# Side-chain requirements of a minibinder for bacterial thiamine-phosphate synthase

A site that mixes charged side chains, hydrophobic groups and exposed loop backbone poses a difficult chemical problem: a binder must cover the nonpolar surface while compensating the polar groups that it takes out of water. The site studied here, on bacterial thiamine-phosphate synthase, was of this kind. All structures and binding effects described here were predicted by computation, and none was measured.

Target sequence: MIYRKNFDLSIYFIADSSVCAGRAIEDVVTAAVKGGATMVQLRNKVCTRDIVADEARRVQSVLADSKVAFIINDHVELAAEIGADGVHIGQEDLSVKEARSIIGADAILGLTAFTRTHYDALDPDMIDYVGTGPFHATLTKPDKPVLGADGFAQLAKSSPVPVVGIGGITPENAGDVIAAGAQGVAMMRAVSEASDPQGAARNFVKAVEGAR

Starting binder, with 64 residues and three helices: SELAEQIREDIEEVRKNPFATEKDRQDLEQQLAALPDGDYAFIVDDLVHIAGGLDRAERAAAAQ

Predicted complex (target, then binder):
Amino acid sequence: MIYRKNFDLSIYFIADSSVCAGRAIEDVVTAAVKGGATMVQLRNKVCTRDIVADEARRVQSVLADSKVAFIINDHVELAAEIGADGVHIGQEDLSVKEARSIIGADAILGLTAFTRTHYDALDPDMIDYVGTGPFHATLTKPDKPVLGADGFAQLAKSSPVPVVGIGGITPENAGDVIAAGAQGVAMMRAVSEASDPQGAARNFVKAVEGAR
Amino acid sequence: SELAEQIREDIEEVRKNPFATEKDRQDLEQQLAALPDGDYAFIVDDLVHIAGGLDRAERAAAAQ
């Protein structure tokens, strides 16, 4: 675990081509990085593997000269095949050990975790960061946050690895997540569907920097 | 789970909104299909964004 590829969770842009407002996914990624995104994940749950692989190569190409880590969601073998910087997996995907065996020792491995049971199972020798959420309330119960500040903070304090917050995060509420102990925030449509993805990413940068 | 049922209720409420576009409805149908096995954080992220757009559209219509 001493040697892993570098990454910065501060502004973690999740790129999904289905929500790029008709723009090419690599153009939206370029704009997000110019606005200050520090990490990029490709997420595509609907297209064929060949289409996802084509998207991954295009995104990887525009990130090649940057320090922005490129993460592929779910598609562990594709990430290994193209040499992405890492993968992100959920609790119902491959196991951590299986994913690590496929991607190798040097790649970044992120894991979704949001319960005490999930956190108790974390192995910091195998994973490099955790995505945790939702932080804020759903629409039907606006007064009952899912994790909330205390719930998130208890998990994040116990985490053996950096934590990125995700789920309904906006520039207006990102500060709460940072204050609760997150090392960064993740966002998807707030940037990818914005009329100005660069400016939208900049607003998240300002919010996160302002909460530090 | 209780969170999955809350998310389902949210999706159904947003899906019925008269300002929802065809794209919005297609996206919401995909979220409903994903719920049993879905990543709840991403589904909630998506839903909050769509709902925000509908609120803006409703306010714009009311201002006329």

In each trial, a script edited the best binder so far, called the reference, and the variant was compared with it.

## 1. Positions 42 and 46

Changing phenylalanine 42 to tyrosine and aspartate 46 to serine, both in helix 3, was predicted to stabilize the complex. Tyr42 kept the ring against target Arg43 and Ile166 and added a hydrogen bond to target Gln41, suggesting that this partly polar pocket suited a hydroxyl. Ser46 replaced a salt bridge to target Arg189 with a hydrogen bond and close packing. Nearby, binder Asp45 moved its hydrogen bond from the backbone of target Gly168 to that of Arg189. Both edits were carried forward.

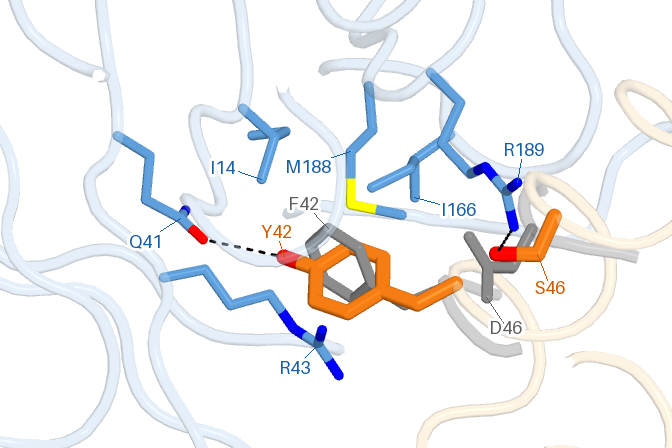
Phenylalanine 42 to tyrosine and aspartate 46 to serine, with old side chains gray, new ones orange, and target residues, including Gln41, Arg43 and Arg189, blue. Here and below, any dashes link polar atoms that lie close in one sampled model; the description keeps to bonds found in a majority of the models.

## 2. Positions 3 and 49

With leucine 3 changed to methionine and histidine 49 to tyrosine, the design scored above the reference. In helix 1, Leu3 had met only target Val146, whereas the longer, flexible methionine also reached Phe114 and Leu147. In helix 3, Tyr49 stayed against target Arg189 and Glu193 but lost the histidine's hydrogen bond to Glu193. Binder Asp10 also lost its bonds to the backbone of target Leu139 and Thr140. Wider hydrophobic coverage may have outweighed these losses, although neither edit was isolated. Both entered the reference.

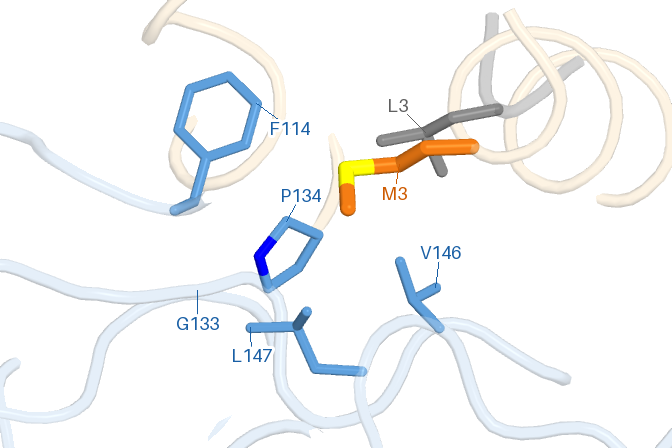
Leucine 3 to methionine, beside target Phe114, Val146 and Leu147.

## 3. Positions 20 and 42

The edits alanine 20 to valine and tyrosine 42 to glutamine made binding far less likely, by the model. The variant could not be placed reliably on the target. Ala20, in a loop, had made no consistent contact, while Tyr42 had lain among target Ile14, Arg43, Ile166 and Met188. Glutamine can form hydrogen bonds but lacks a ring's broad surface, so lost packing was the likelier cause.

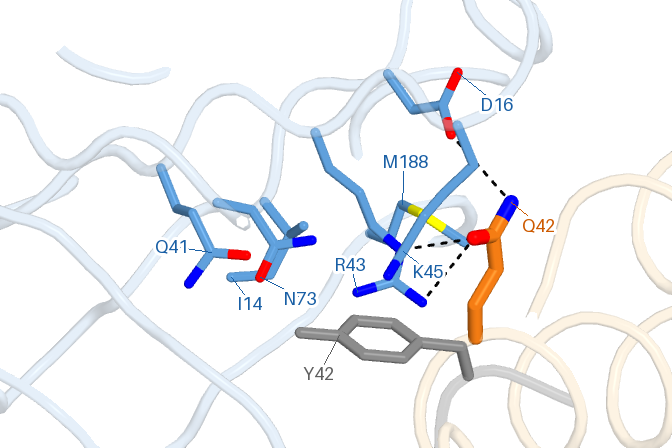
Tyrosine 42 to glutamine, among target Ile14, Gln41, Arg43 and Met188.

## 4. Positions 42 and 46

Returning tyrosine 42 to phenylalanine and serine 46 to aspartate gave a design that scored far below the reference. The edits removed the hydroxyls that had bonded to target Gln41 and Arg189, and no dependable binding arrangement emerged. This agreed with trial 1, but again left the share of each position unresolved.

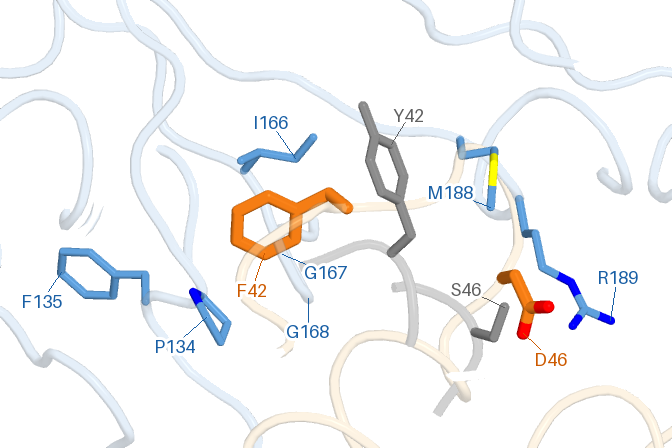
Tyrosine 42 to phenylalanine and serine 46 to aspartate, overlaid on the reference pose near target Ile166, Met188 and Arg189.

## 5. Positions 44 and 45

Changing valine 44 to leucine and aspartate 45 to phenylalanine was predicted to destabilize the complex severely. In helix 3, Val44 had fitted against target Pro134, Ala137 and Gly167, and Asp45 had bonded to the backbone of target Met188 and Arg189. A carboxylate suits backbone amides, whereas a phenyl ring cannot replace those bonds, and both larger residues may have crowded the loops. The variant's placement was too uncertain to confirm either effect.

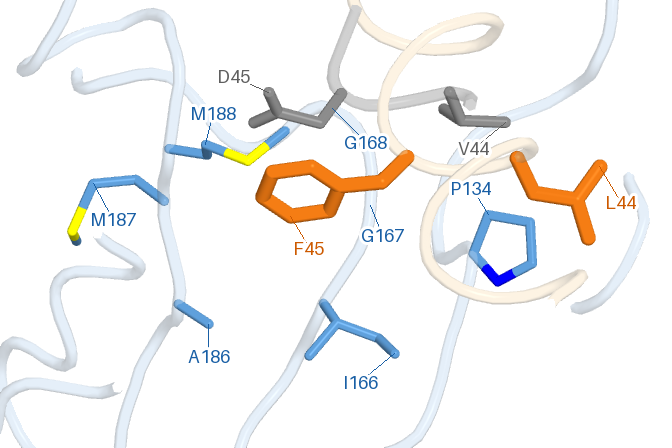
Valine 44 to leucine and aspartate 45 to phenylalanine, near target Pro134, Gly167, Gly168 and Met188.

## 6. Positions 47 and 50

A variant with leucine 47 changed to phenylalanine and isoleucine 50 to valine was predicted to bind far worse. It had no well-defined position on the target. The original helix 3 residues had only grazed target Ala137 and Arg189, respectively, so their contacts did not explain the loss. Packing within the binder may have suffered.

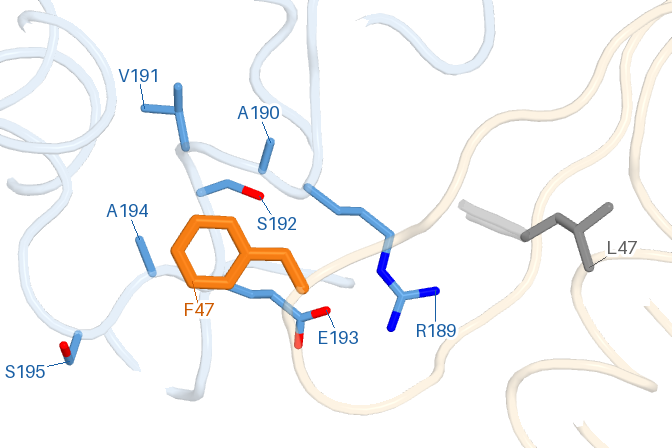
Leucine 47 to phenylalanine, overlaid on the reference pose with target Arg189 through Ser195.

## 7. Positions 3 and 40

After methionine 3 was changed to leucine and tyrosine 40 to valine, the design scored far below the reference. Met3 and Tyr40, the latter in helix 3, had both rested against target Phe114, and Tyr40 had also covered target Pro134. Shorter side chains plausibly left this hydrophobic surface exposed, although the model offered no trustworthy complex in which to check.

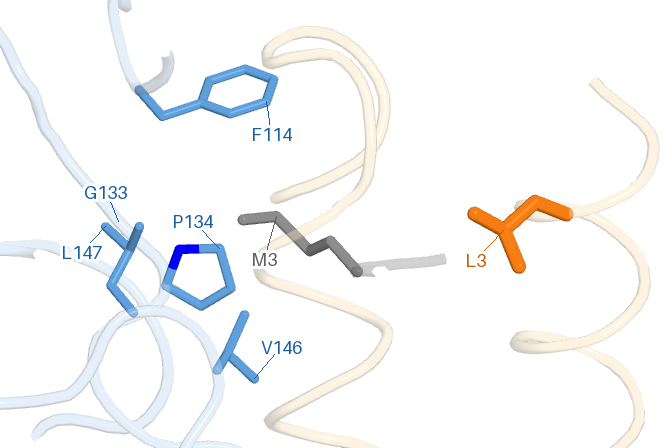
Methionine 3 to leucine, overlaid on the reference pose beside target Phe114, Val146 and Leu147.

## 8. Positions 6 and 27

The edits glutamine 6 to methionine and aspartate 27 to isoleucine were predicted to destabilize the complex. Gln6, in helix 1, had skimmed target Lys144 through Val146, while Met6 settled against target Thr138. In helix 2, Ile27 only brushed target Arg189, with which the aspartate had formed a salt bridge, and binder Ser46 also lost its packing there. Binder Lys23 and Tyr49 gained polar contacts with target Glu193, but these apparently did not offset the losses around the arginine.

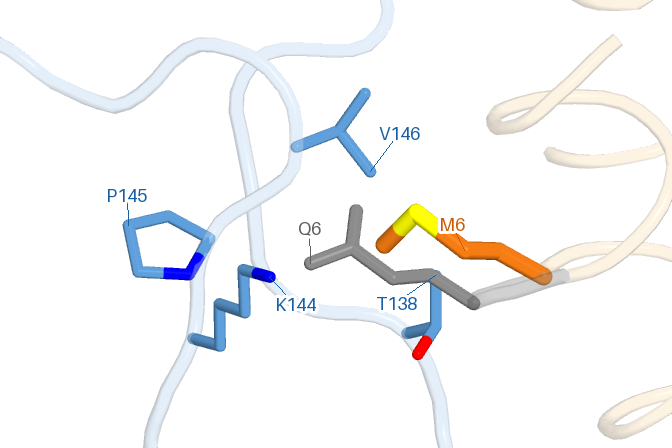
Glutamine 6 to methionine, near target Thr138, Lys144, Pro145 and Val146.

## 9. Positions 3 and 46

With methionine 3 changed to leucine and serine 46 to aspartate, the design was predicted to bind worse. Leu3 kept target Val146 but lost Phe114 and Leu147. Asp46 regained the salt bridge to target Arg189, while binder Asp45 shifted from the backbone of target Met188 and Arg189 back to Gly168. This mirrored trial 1, suggesting that position 46 influenced where its neighbor bonded. The milder loss also hinted that Phe42 and Val40 had contributed to the larger ones in trials 4 and 7.

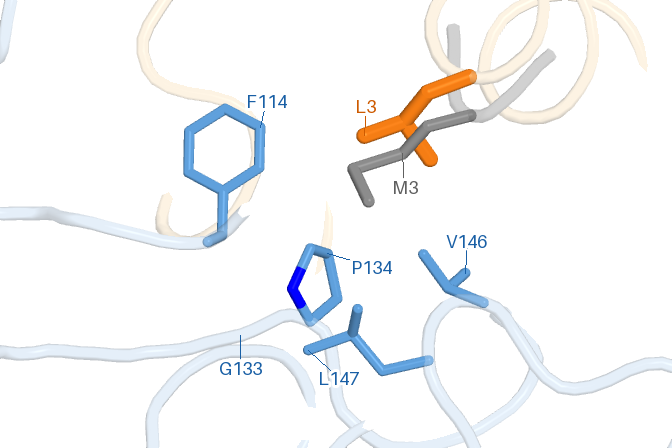
Methionine 3 to leucine, with target Phe114, Pro134, Val146 and Leu147.

## 10. Positions 39 and 45

Changing aspartate 39 to tyrosine and aspartate 45 to arginine left the design far less likely to bind, by the model. No credible docking was found. Asp39, in the loop before helix 3, had only lightly met target Arg43. Arg45 replaced an acceptor for the target's backbone amides with a bulky donor, and its positive charge may also have been repelled by target Arg189.

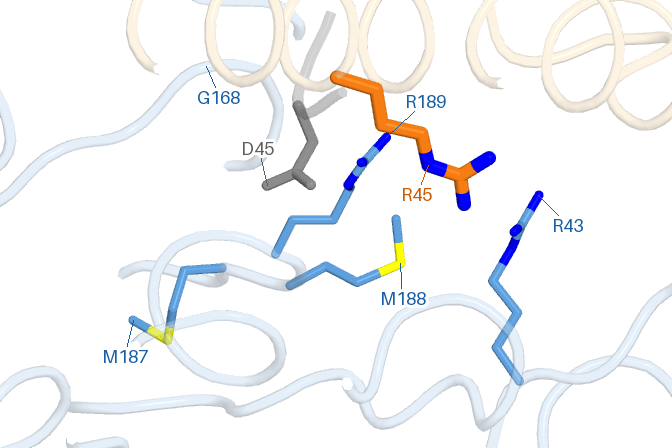
Aspartate 45 to arginine, overlaid on the reference pose near target Arg43, Met188 and Arg189.

## 11. Positions 6 and 9

The variant combining glutamine 6 to isoleucine with glutamate 9 to isoleucine scored far below the reference. Its orientation on the target was unresolved. In helix 1, Gln6 had lain at the edge of the target loop bearing Lys144, and Glu9 had formed a salt bridge with target Lys141. Isoleucine offers neither charge nor side-chain hydrogen bonds, and was probably a poor match for these lysines.

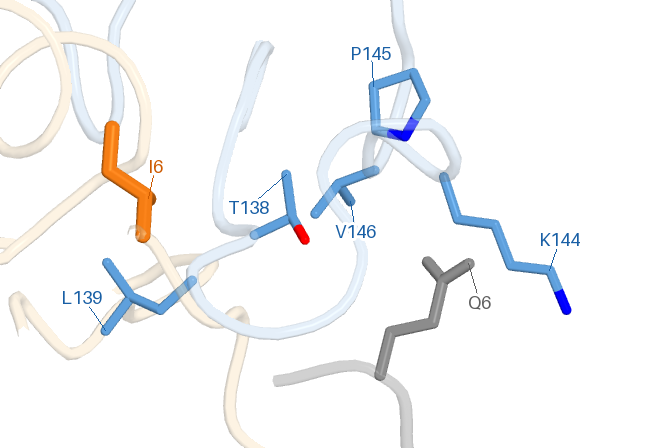
Glutamine 6 to isoleucine, overlaid on the reference pose near target Thr138, Lys144 and Val146.

## 12. Positions 13 and 39

Together, glutamate 13 to lysine and aspartate 39 to phenylalanine were predicted to destabilize the complex greatly. Glu13, in helix 1, had leaned on target Thr140, and Asp39 had sat near target Arg43. Making the binder more positive may have been unfavorable at a site rich in lysine and arginine, but no reliable structure revealed the new contacts.

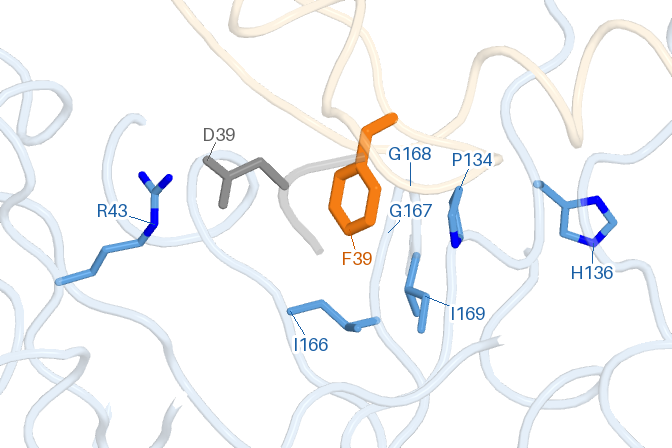
Aspartate 39 to phenylalanine, overlaid on the reference pose with target Arg43, Pro134 and Ile166.

## 13. Positions 3 and 37

When methionine 3 was changed to tyrosine and aspartate 37 to proline, the design was predicted to bind far worse. The rigid Tyr3 retained target Phe114 and Val146 but missed Leu147. Position 37 remained in marginal contact with target Glu92, and binder Asp45 lost its bond to the backbone of target Met188. These changes seemed small for so large a loss; proline may also have distorted the end of helix 2.

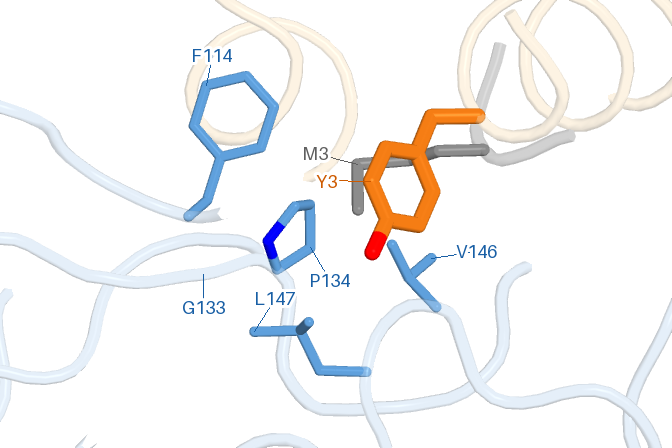
Methionine 3 to tyrosine, beside target Phe114, Val146 and Leu147.

## 14. Positions 13 and 38

The edits glutamate 13 to aspartate and glycine 38 to leucine produced a design that scored far below the reference. Asp13 still met target Thr140, and Leu38 made a new contact with target Lys45. However, binder Tyr40 left target Pro134, and binder Asp45 lost its bond to target Met188. Glycine permits loop conformations that leucine disfavors, so its replacement may have displaced helix 3.

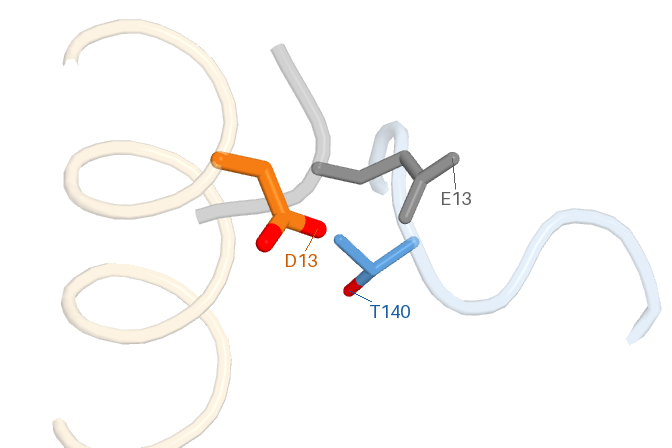
Glutamate 13 to aspartate, beside target Thr140.

## 15. Positions 10 and 39

Changing aspartate 10 to glutamate and aspartate 39 to alanine made binding far less likely, by the model. The bound geometry became uncertain. Asp10, in helix 1, had contacted target Thr138 and hydrogen-bonded to Thr140, an arrangement that a longer acid might not fit. The removal of a negative charge near target Arg43 by Ala39 was equally plausible as a cause.

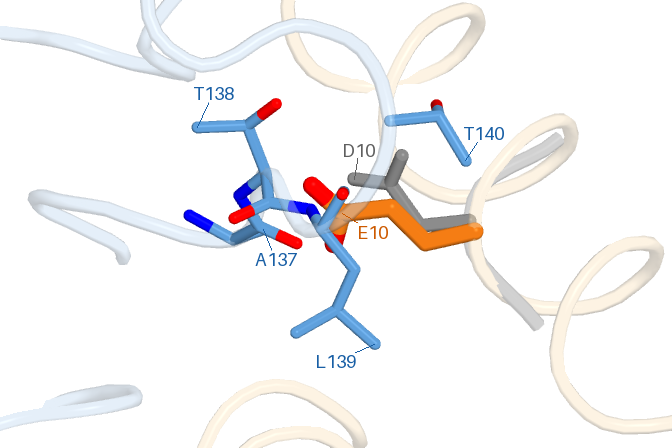
Aspartate 10 to glutamate, overlaid on the reference pose with target Ala137 through Thr140.

## 16. Positions 30 and 31

With glutamine 30 changed to arginine and glutamine 31 to leucine, the design was predicted to bind better. Neither helix 2 position contacted the target consistently before or after, and binder Tyr42 lost its contact with target Ile166, so the interface did not explain the gain. An effect on the binder's own fold was possible, since both new residues favor helices. Both edits passed into the reference.

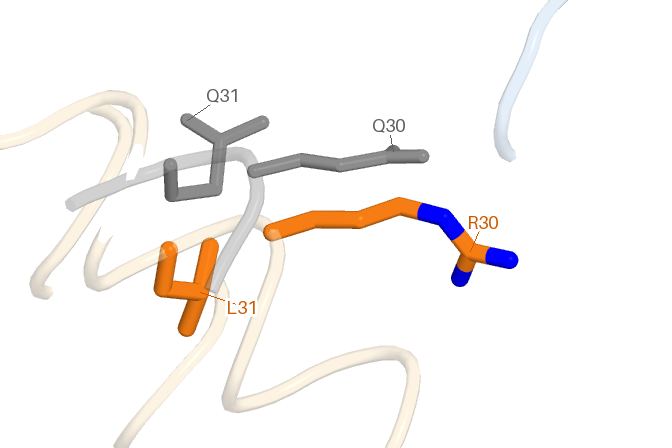
Glutamine 30 to arginine and glutamine 31 to leucine, with no target residue near enough to be drawn.

## 17. Positions 6 and 49

Changing glutamine 6 to glutamate and tyrosine 49 to isoleucine was predicted to destabilize the complex strongly. In the new reference, Gln6 hydrogen-bonded to the backbone of target Lys144. Glu6 made only glancing contacts, perhaps because it lacked the amide donor. Ile49 kept target Arg189 but exchanged Glu193 for Ala190, and binder Asp45 lost its bond to target Met188. Either edit could have been responsible.

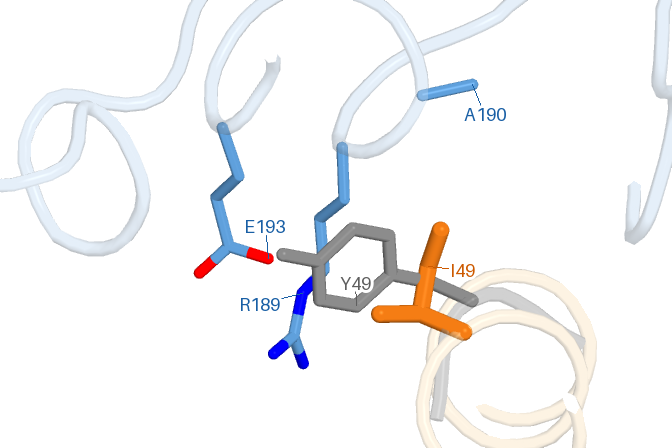
Tyrosine 49 to isoleucine, beside target Arg189, Ala190 and Glu193.

## 18. Positions 10 and 39

A variant with aspartate 10 changed to valine and aspartate 39 to leucine scored far below the reference. It adopted no convincing bound position. In this reference, Asp10 lay against target Ala137 and Asp39 formed a salt bridge with target Arg43, which leucine could not replace. Every replacement of Asp39 had accompanied a large loss, suggesting a role for its charge, though none was tested alone.

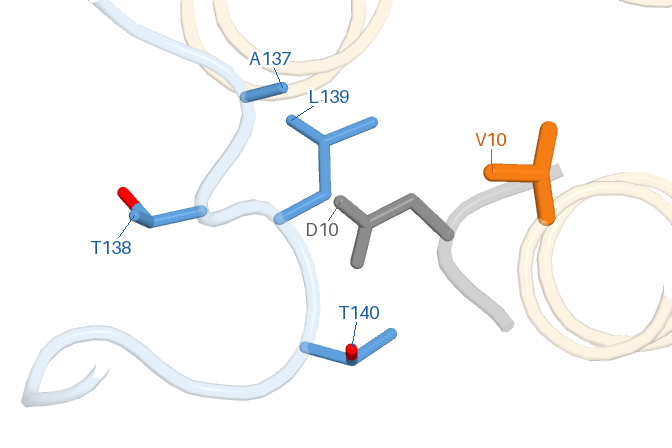
Aspartate 10 to valine, overlaid on the reference pose with target Ala137 through Thr140.

## What the predictions favored

The best design came from trial 16 and was predicted to bind far better than the start, with a confidently modelled interface. It carried Met3, Arg30, Leu31, Tyr42, Ser46 and Tyr49.

Final sequence: SEMAEQIREDIEEVRKNPFATEKDRQDLERLLAALPDGDYAYIVDSLVYIAGGLDRAERAAAAQ

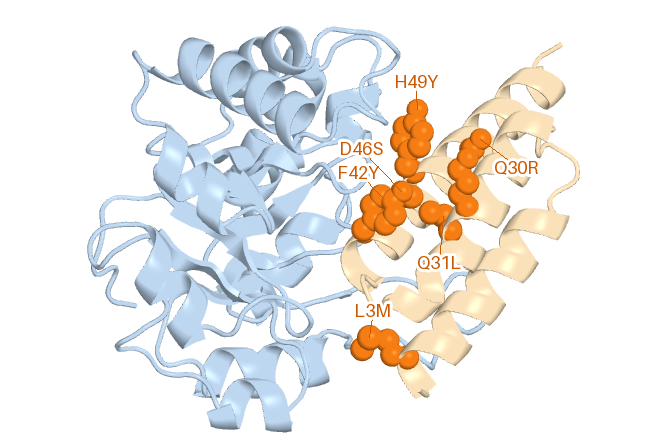
The final complex, with the target pale blue, the binder pale orange and the side chains that differ from the start as orange spheres.

Because edits came in pairs, preferences at single positions remained inferences. Binder helix 3 carried much of the interface. There the predictions favored aromatic Tyr40 against target Phe114 and Pro134, Tyr42 against target Arg43 and Met188, and a compact Val44 against the target's loops. They favored an acceptor, Asp45, for the backbone of target Met188 and Arg189, with the small, neutral Ser46 beside it and Tyr49 across target Arg189 and Glu193.

Elsewhere, the predictions favored a flexible hydrophobic Met3 against target Phe114 and Val146, and polar Gln6 and Asp10 along the adjoining loop. Binder acids Glu9, Asp27 and Asp39 paired with target Lys141, Arg189 and Arg43, respectively, while Arg30 and Leu31 were favored together away from the interface. The edits to avoid, by the model, were those that removed these acids or the aromatic rings, added bulk at positions 44 and 45, or restricted the turn into helix 3.